# Tuning a minibinder against a DUF2249 domain-containing protein

The surface that this binder covered was built from a proline-rich loop, two neighboring helices and the edge of a sheet. Prolines and two phenylalanines gave it a nonpolar middle, with charged side chains around it. It belonged to our target, a DUF2249 domain-containing protein from Pseudomonadota.

Target sequence: MLVETTLDARDMAPPEPFDKATAILRQLQSGQYLRMLHRRVPYPLFEFCRAMSLAYTVQEGATAACEIIIYFPADEQALRQRGVL

Starting minibinder, 69 residues: MTIAQEIKANYDEFKALVDKIMTSGKEKKYKRKLKAKVKEVFPELDDDELEEKASYILTIMVDNLPLQN

The predicted pose of the binder on its target:
Amino acid sequence: MLVETTLDARDMAPPEPFDKATAILRQLQSGQYLRMLHRRVPYPLFEFCRAMSLAYTVQEGATAACEIIIYFPADEQALRQRGVL
Amino acid sequence: MTIAQEIKANYDEFKALVDKIMTSGKEKKYKRKLKAKVKEVFPELDDDELEEKASYILTIMVDNLPLQN
């Protein structure tokens, strides 16, 4: 069972998006993933993800917002089968 | 130089600032100095990216995480 945590960071002032996302990611376990809404591509967060061996994808939302999925590489196939990726 | 190489080239100075943030009782002072150093090393960052890059450097050095390109 894949479990989503959602973080809507569109109205947060930096560095709150980074701080809240990393707090979630430190507790993330295989079978869980983060969906993050952001007003811009959060490049420093991706540096953190790589340090933690987490994968990420970036999609532009319908309103020009970025939608980011952060997940464990081992969950990638299951996430693709569910249509999350 | 890559982003990781720029941080490595300035490592001792970043680490000294991070250590002061954690130990000095003057957290806001040294966070301001950390942001100033980040801007010096990465002058193209806008204000939002600067804030998050500073938080990234603080996080990786406090947690001893590996630097990434």

Every structure and every change in binding here came from computation, with nothing measured.

At the start, the binder made most of its contacts through its third helix. Near one end, its Asp46, Asp48 and Glu49 formed salt bridges with the target's Arg40. Further along, its Tyr56 lay against the target's Phe18, Glu47 and Phe48, and its tail reached the target's Arg50, Ala51 and Met52. Each trial was made on the running best and compared with it.

## 1. Asp48 to Trp

Under Asp48 to Trp, predicted binding was greatly improved. Early in the binder's third helix, the aspartate had touched the target's Pro14 and paired with Arg40. Tryptophan gave up that salt bridge but spread across the target's Pro14, Pro17, His38 and Arg40. Its broad, flat ring probably suited these ring-shaped neighbors and the arginine's long side chain. This variant became the running best.

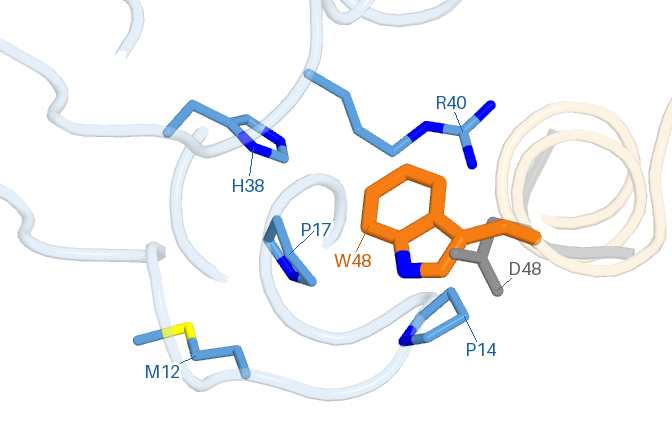
Asp48 to Trp, with the old side chain gray, the new one orange, and the target's Met12, Pro14, Pro17, His38 and Arg40 blue. Each close-up shows one of several predicted models, with close polar atoms joined by dashes; the text goes by what most predictions agree on, which may be fewer bonds.

## 2. Lys53 to Ile

Against the running best, Lys53 to Ile gave much weaker modelled binding. This third-helix lysine had formed a salt bridge with the target's Glu47, whereas isoleucine found no lasting partner. Other binder residues also lost packing on the target's Pro44, Glu47 and Phe48, so the cost may have reflected a poor fit as much as a missing charge.

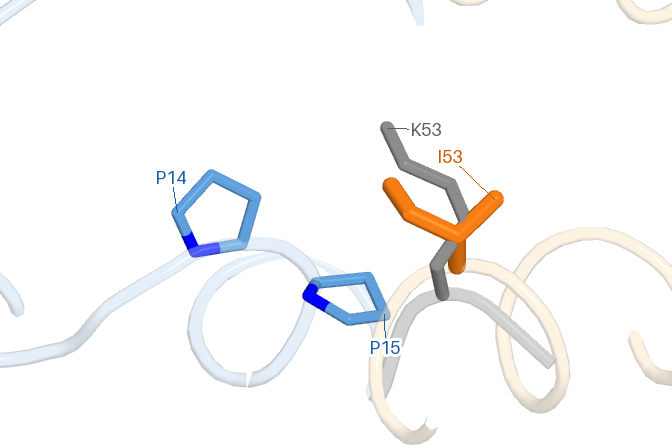
Lys53 to Ile, with the old binder laid onto the new pose and the target's Pro14 and Pro15 drawn.

## 3. Glu49 to Ile

The next variant carried Glu49 to Ile, and the computed verdict was strongly destabilizing for binding. From the binder's third helix, the glutamate had rested on the target's Pro44. The variant could not be placed reliably, leaving no new contacts to read. One possibility was that an acid mattered this close to the target's Arg40.

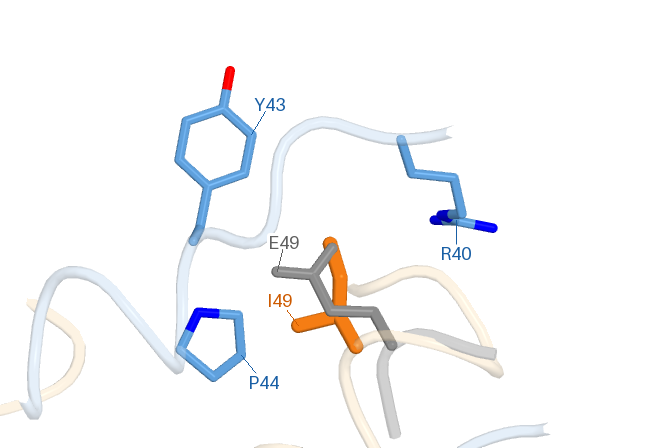
Glu49 to Ile, laid onto the earlier design's pose beside the target's Arg40, Tyr43 and Pro44.

## 4. Trp48 to Glu

Predicted affinity after Trp48 to Glu stood below that of the running best. Glutamate still lay against the target's Pro14 and Arg40 and added a salt bridge to the arginine, but it left Pro17 and His38 behind. The charge pair apparently did not repay the loss of the ring.

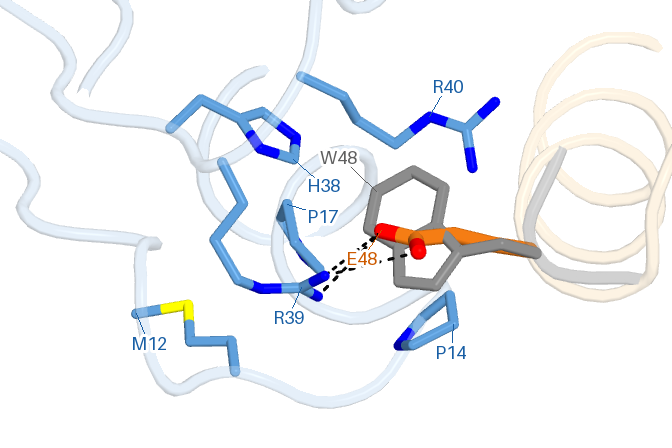
Trp48 to Glu among the target's Pro14, Pro17, His38, Arg39 and Arg40.

## 5. Trp48 to Val

With Trp48 to Val, the direction of modelled binding was sharply downward. Valine likewise kept only the target's Pro14 and Arg40, and it had no salt bridge to offer. Being nonpolar was evidently not enough here, and the position seemed to need reach and a wide face.

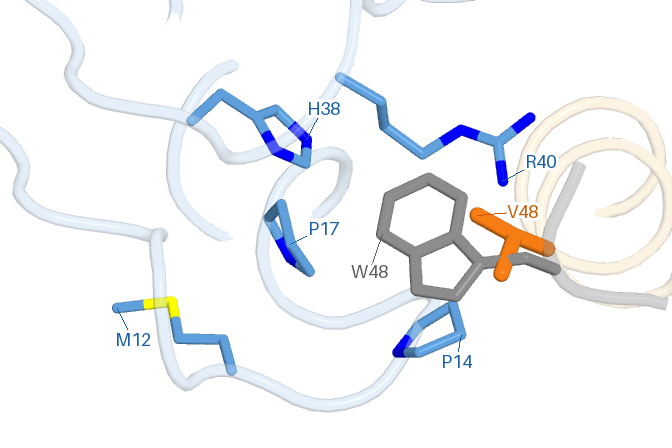
Trp48 to Val beside the target's Pro14, Pro17, His38 and Arg40.

## 6. Ser55 to Phe

Should Ser55 to Phe be made, the prediction ran, recognition of the target would deteriorate. Midway along the third helix, the serine had touched the target's Pro15 and Phe18, and phenylalanine added Asp19. However, the binder's Glu51 and Glu52 came off the target's Pro15. Despite some gains elsewhere, the bulky ring may have pushed its neighbors out of place.

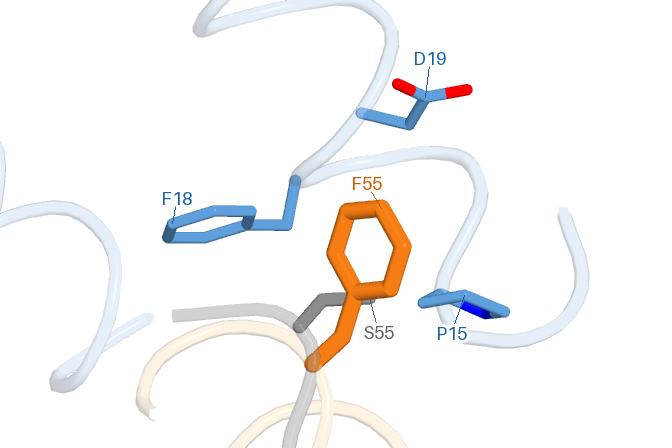
Ser55 to Phe with the target's Pro15, Phe18 and Asp19.

## 7. Asp46 to Phe

Under Asp46 to Phe, computed binding was severely impaired. The aspartate, in the loop before the binder's third helix, had paired with the target's Arg40. Phenylalanine could not supply that salt bridge, which was a plausible cause, although no trustworthy arrangement of the complex emerged to confirm it.

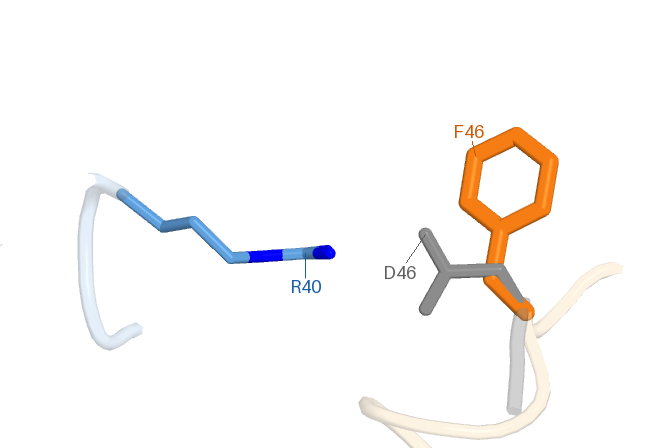
Asp46 to Phe, laid onto the earlier design's pose near the target's Arg40.

## 8. Tyr56 to Phe

Compared with the running best, Tyr56 to Phe gave stronger predicted binding. The mutation removed only a hydroxyl, and this third-helix ring stayed against the target's Phe18, Glu47 and Phe48. Those unchanged partners did not explain the gain, though a plain ring may have been cheaper to bury between two phenylalanines. Phe56 joined Trp48 in the running best.

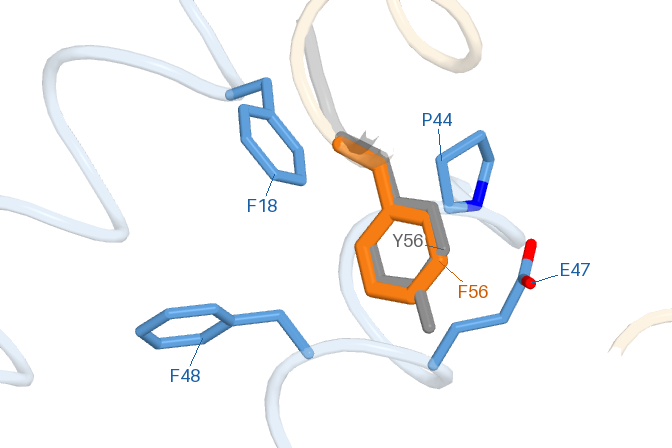
Tyr56 to Phe among the target's Phe18, Pro44, Glu47 and Phe48.

## 9. Trp48 to Asp

This variant restored a starting residue, Trp48 to Asp, and was predicted to be strongly destabilizing for binding. Aspartate recovered its salt bridge with the target's Arg40 and kept Pro14, but lost the packing on Pro17, His38 and Arg40. The preference for tryptophan therefore held with the binder's Phe56 in place.

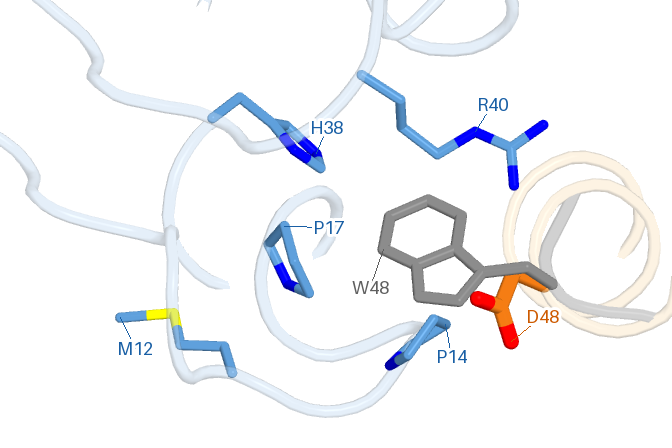
Trp48 to Asp beside the target's Pro14, Pro17, His38 and Arg40.

## 10. Glu52 to Leu

After Glu52 to Leu, modelled affinity stood below that of the running best. This third-helix glutamate had lain against the target's Pro15, Phe18 and Pro44 and made a hydrogen bond to the Phe18 backbone. Leucine added the target's Pro14 and Pro42 but lost that bond, while the binder's Trp48 slipped off the target's Pro17. Wider packing seemed a poor trade for a polar partner at the backbone.

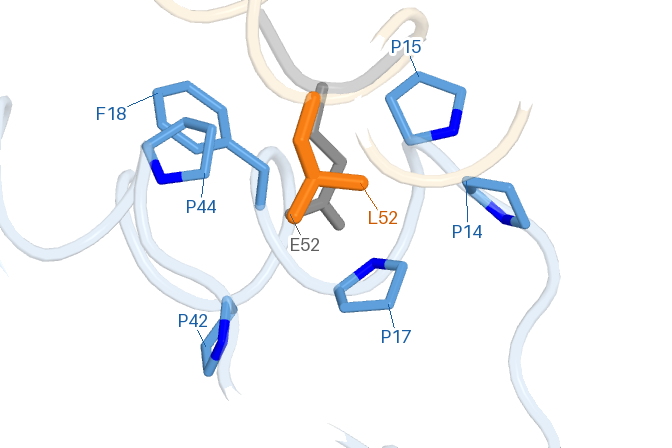
Glu52 to Leu with the target's Pro14, Pro15, Pro17, Phe18, Pro42 and Pro44.

## 11. Trp48 to Asp, Leu58 to Met and Leu65 to Ile

Together, Trp48 to Asp, Leu58 to Met and Leu65 to Ile sent predicted binding steeply downward. Position 48 again lost its broad packing, and position 58 had no stable contact before or after. In the binder's tail, Ile65 kept the target's Met52 but let go of Phe48. Trp48 to Asp had been very costly alone, so the share of the other two mutations remained unknown.

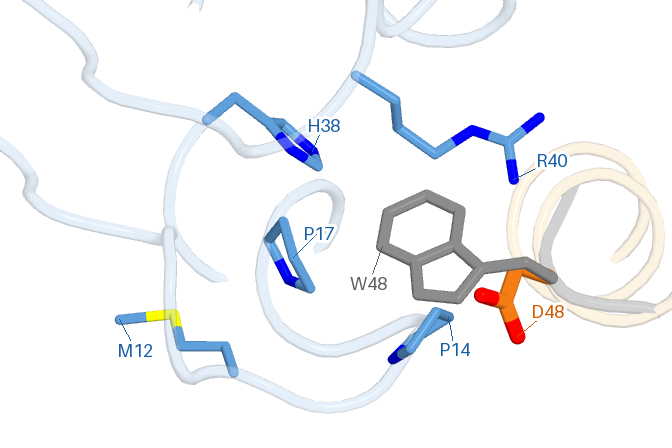
The Trp48 to Asp mutation of this trial, with the target's Pro14, Pro17, His38 and Arg40.

## 12. Phe56 to Gln

With Phe56 to Gln, recognition of the target was expected to deteriorate greatly. Glutamine kept the target's Phe18 and Glu47, reached Pro44 and even made a hydrogen bond to Glu47, but it lost Phe48. The binder's Glu52 also left the target's Pro15 and Pro44. A new polar bond apparently could not replace a ring spanning both phenylalanines.

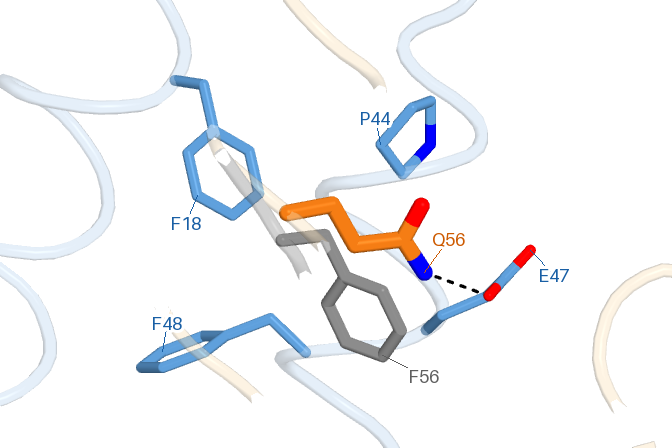
Phe56 to Gln among the target's Phe18, Pro44, Glu47 and Phe48.

## 13. Phe56 to Asn

Modelled binding under Phe56 to Asn was heavily impaired. Of the ring's target partners, the shorter amide retained only Phe18, losing Glu47 and Phe48. Taken with glutamine, this suggested that the site called for a large nonpolar surface.

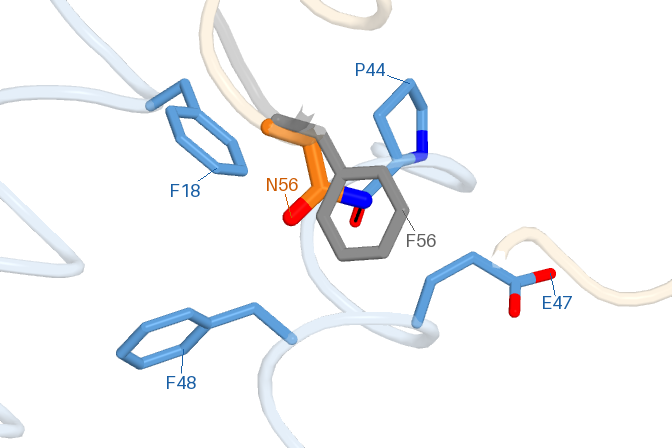
Phe56 to Asn beside the target's Phe18, Pro44, Glu47 and Phe48.

## 14. Gln68 to Thr

Gln68 to Thr and the running best were about equivalent in predicted binding. In the binder's tail, glutamine had leaned on the target's Arg50, while threonine only grazed Arg50 and Ala51. The binder's Pro66 picked up the target's Ala51. Little seemed to depend on this peripheral side chain, and Gln68 stayed.

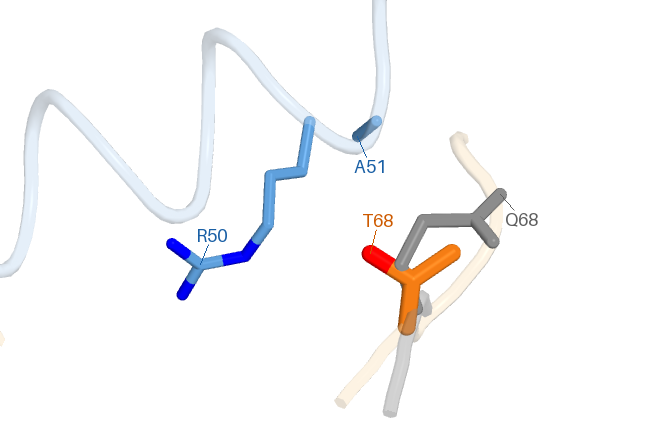
Gln68 to Thr near the target's Arg50 and Ala51.

## 15. Glu52 to Gln

For Glu52 to Gln, the computed verdict was strongly destabilizing for binding. The glutamate had made a hydrogen bond to the backbone of the target's Phe18, but the variant gave no dependable model for comparison. Since glutamine was similar in shape, and uncharged leucine had also lost ground, the negative charge may have mattered. An acid would suit the exposed backbone amides at the start of that target helix.

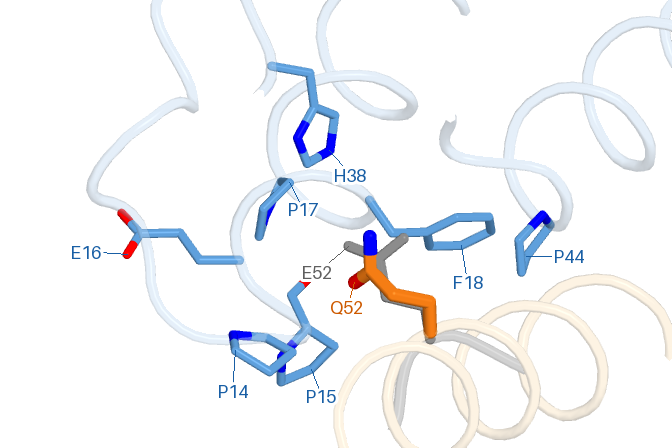
Glu52 to Gln, laid onto the earlier design's pose with the target's Pro15, Glu16, Pro17, Phe18 and Pro44.

## 16. Ile3 to Val, Glu49 to Asp and Asp63 to Asn

After Ile3 to Val, Glu49 to Asp and Asp63 to Asn, predicted affinity stood above that of the running best. Val3, in the binder's first helix, still touched the target's Glu47, and the binder's Asp49 kept both the Arg40 salt bridge and the Pro44 contact. Late in the third helix, Asn63 exchanged a salt bridge with the target's Arg26 for a hydrogen bond and packing.

Elsewhere, the binder's Trp48 reached the target's Ala13, and the binder's Ser55 gained a hydrogen bond to the target's Asp19, while its Glu52 lost the bond to the target backbone. No single mutation could be credited, and all three were carried forward.

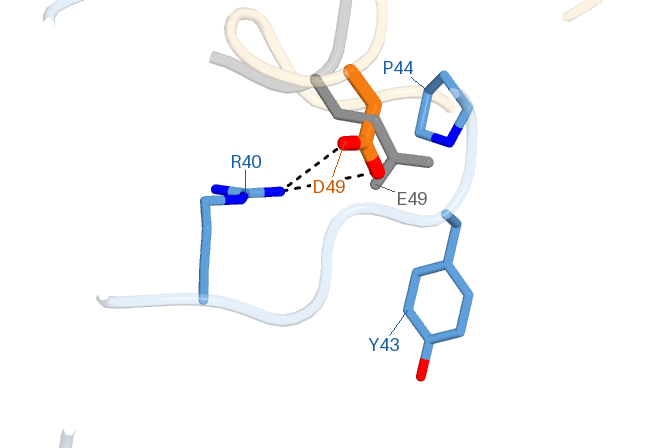
Glu49 to Asp beside the target's Arg40, Tyr43 and Pro44.

## 17. Trp48 to Asp

On this new background, Trp48 to Asp moved modelled binding downward. Tryptophan had covered the target's Ala13, Pro14, Pro17, His38, Arg39 and Arg40. Aspartate held only Pro14 and Arg40, with a salt bridge to the latter. The penalty was milder than before, but broad coverage again appeared to count for more than charge.

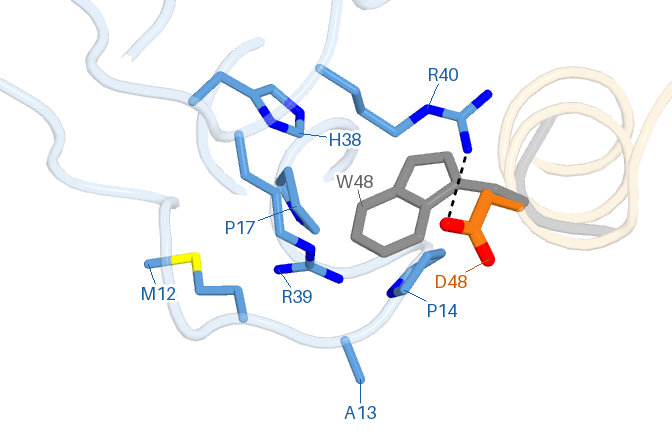
Trp48 to Asp among the target's Ala13, Pro14, Pro17, His38, Arg39 and Arg40.

## 18. Asp46 to Glu

Were Asp46 to Glu made, the prediction said, recognition of the target would deteriorate sharply. The loop aspartate had paired with the target's Arg40, and although glutamate kept the charge, the variant settled into no convincing position. Contacts could not explain this, but alongside the phenylalanine result it suggested a need for aspartate's particular length and geometry.

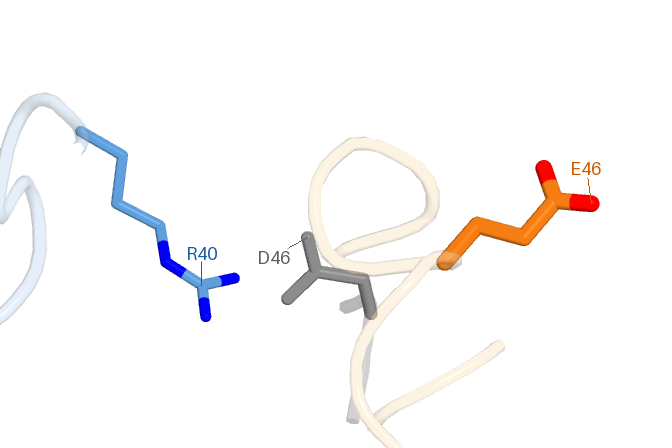
Asp46 to Glu, laid onto the earlier design's pose near the target's Arg40.

## 19. Lys53 to Met

Under Lys53 to Met, predicted binding was improved. Methionine gave up the salt bridge with the target's Glu47 and settled against Pro44, while the binder's Glu52 regained its hydrogen bond to the target's Phe18 backbone. Isoleucine, on an earlier background, had lost the same bridge and gained no contact of its own. A flexible, unbranched chain probably reached the proline where a branched one could not. The mutation was kept.

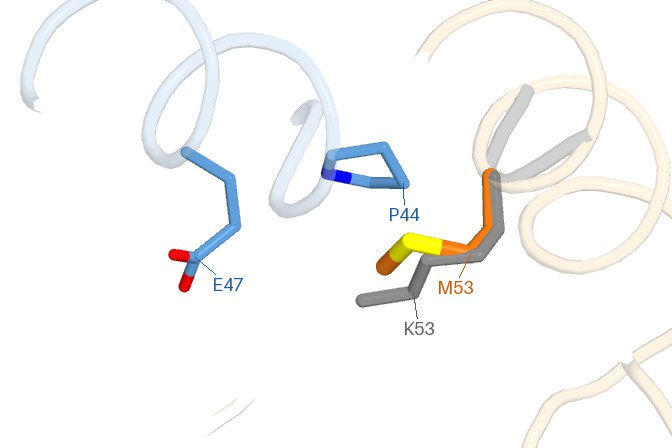
Lys53 to Met with the target's Pro44 and Glu47.

## What this target wanted from a binder

The best design overall came from trial 19. It carried Ile3 to Val, Asp48 to Trp, Glu49 to Asp, Lys53 to Met, Tyr56 to Phe and Asp63 to Asn. Its predicted binding was far better than that of the start, and its interface was modelled with confidence.

Final sequence: MTVAQEIKANYDEFKALVDKIMTSGKEKKYKRKLKAKVKEVFPELDDWDLEEMASFILTIMVNNLPLQN

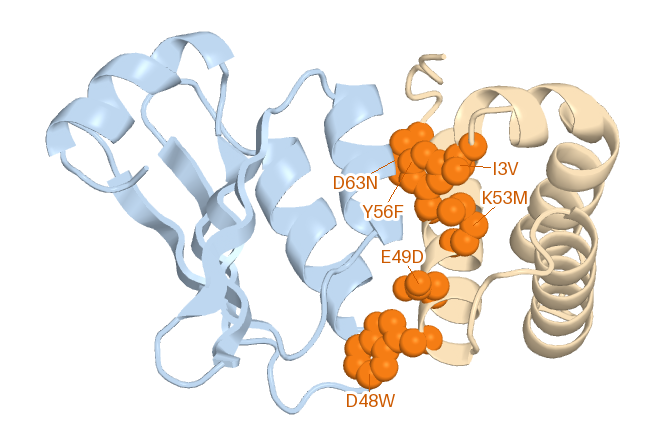
The whole final complex, with the target pale blue, the binder pale orange and the side chains that differ from the start as orange spheres.

The predictions favored three nonpolar side chains on the binder's third helix. Tryptophan at 48 covered the target's proline-rich loop, His38 and Arg40. Phenylalanine at 56 spanned the target's Phe18 and Phe48, and methionine at 53 reached the target's Pro44.

Around these, they favored well-placed acids: aspartate at 46 and an acid at 49 facing the target's Arg40, and glutamate at 52 facing the backbone of the target's Phe18. A small serine was preferred at binder position 55, while position 68 tolerated the one change tried.

What they disfavored in the binder was a smaller side chain at 48, an amide at 56, isoleucine at 49 or 53, a bulky ring at 55 and an uncharged residue at 52. Even Asp46 to Glu and Glu52 to Gln, mild as they looked, carried large predicted costs.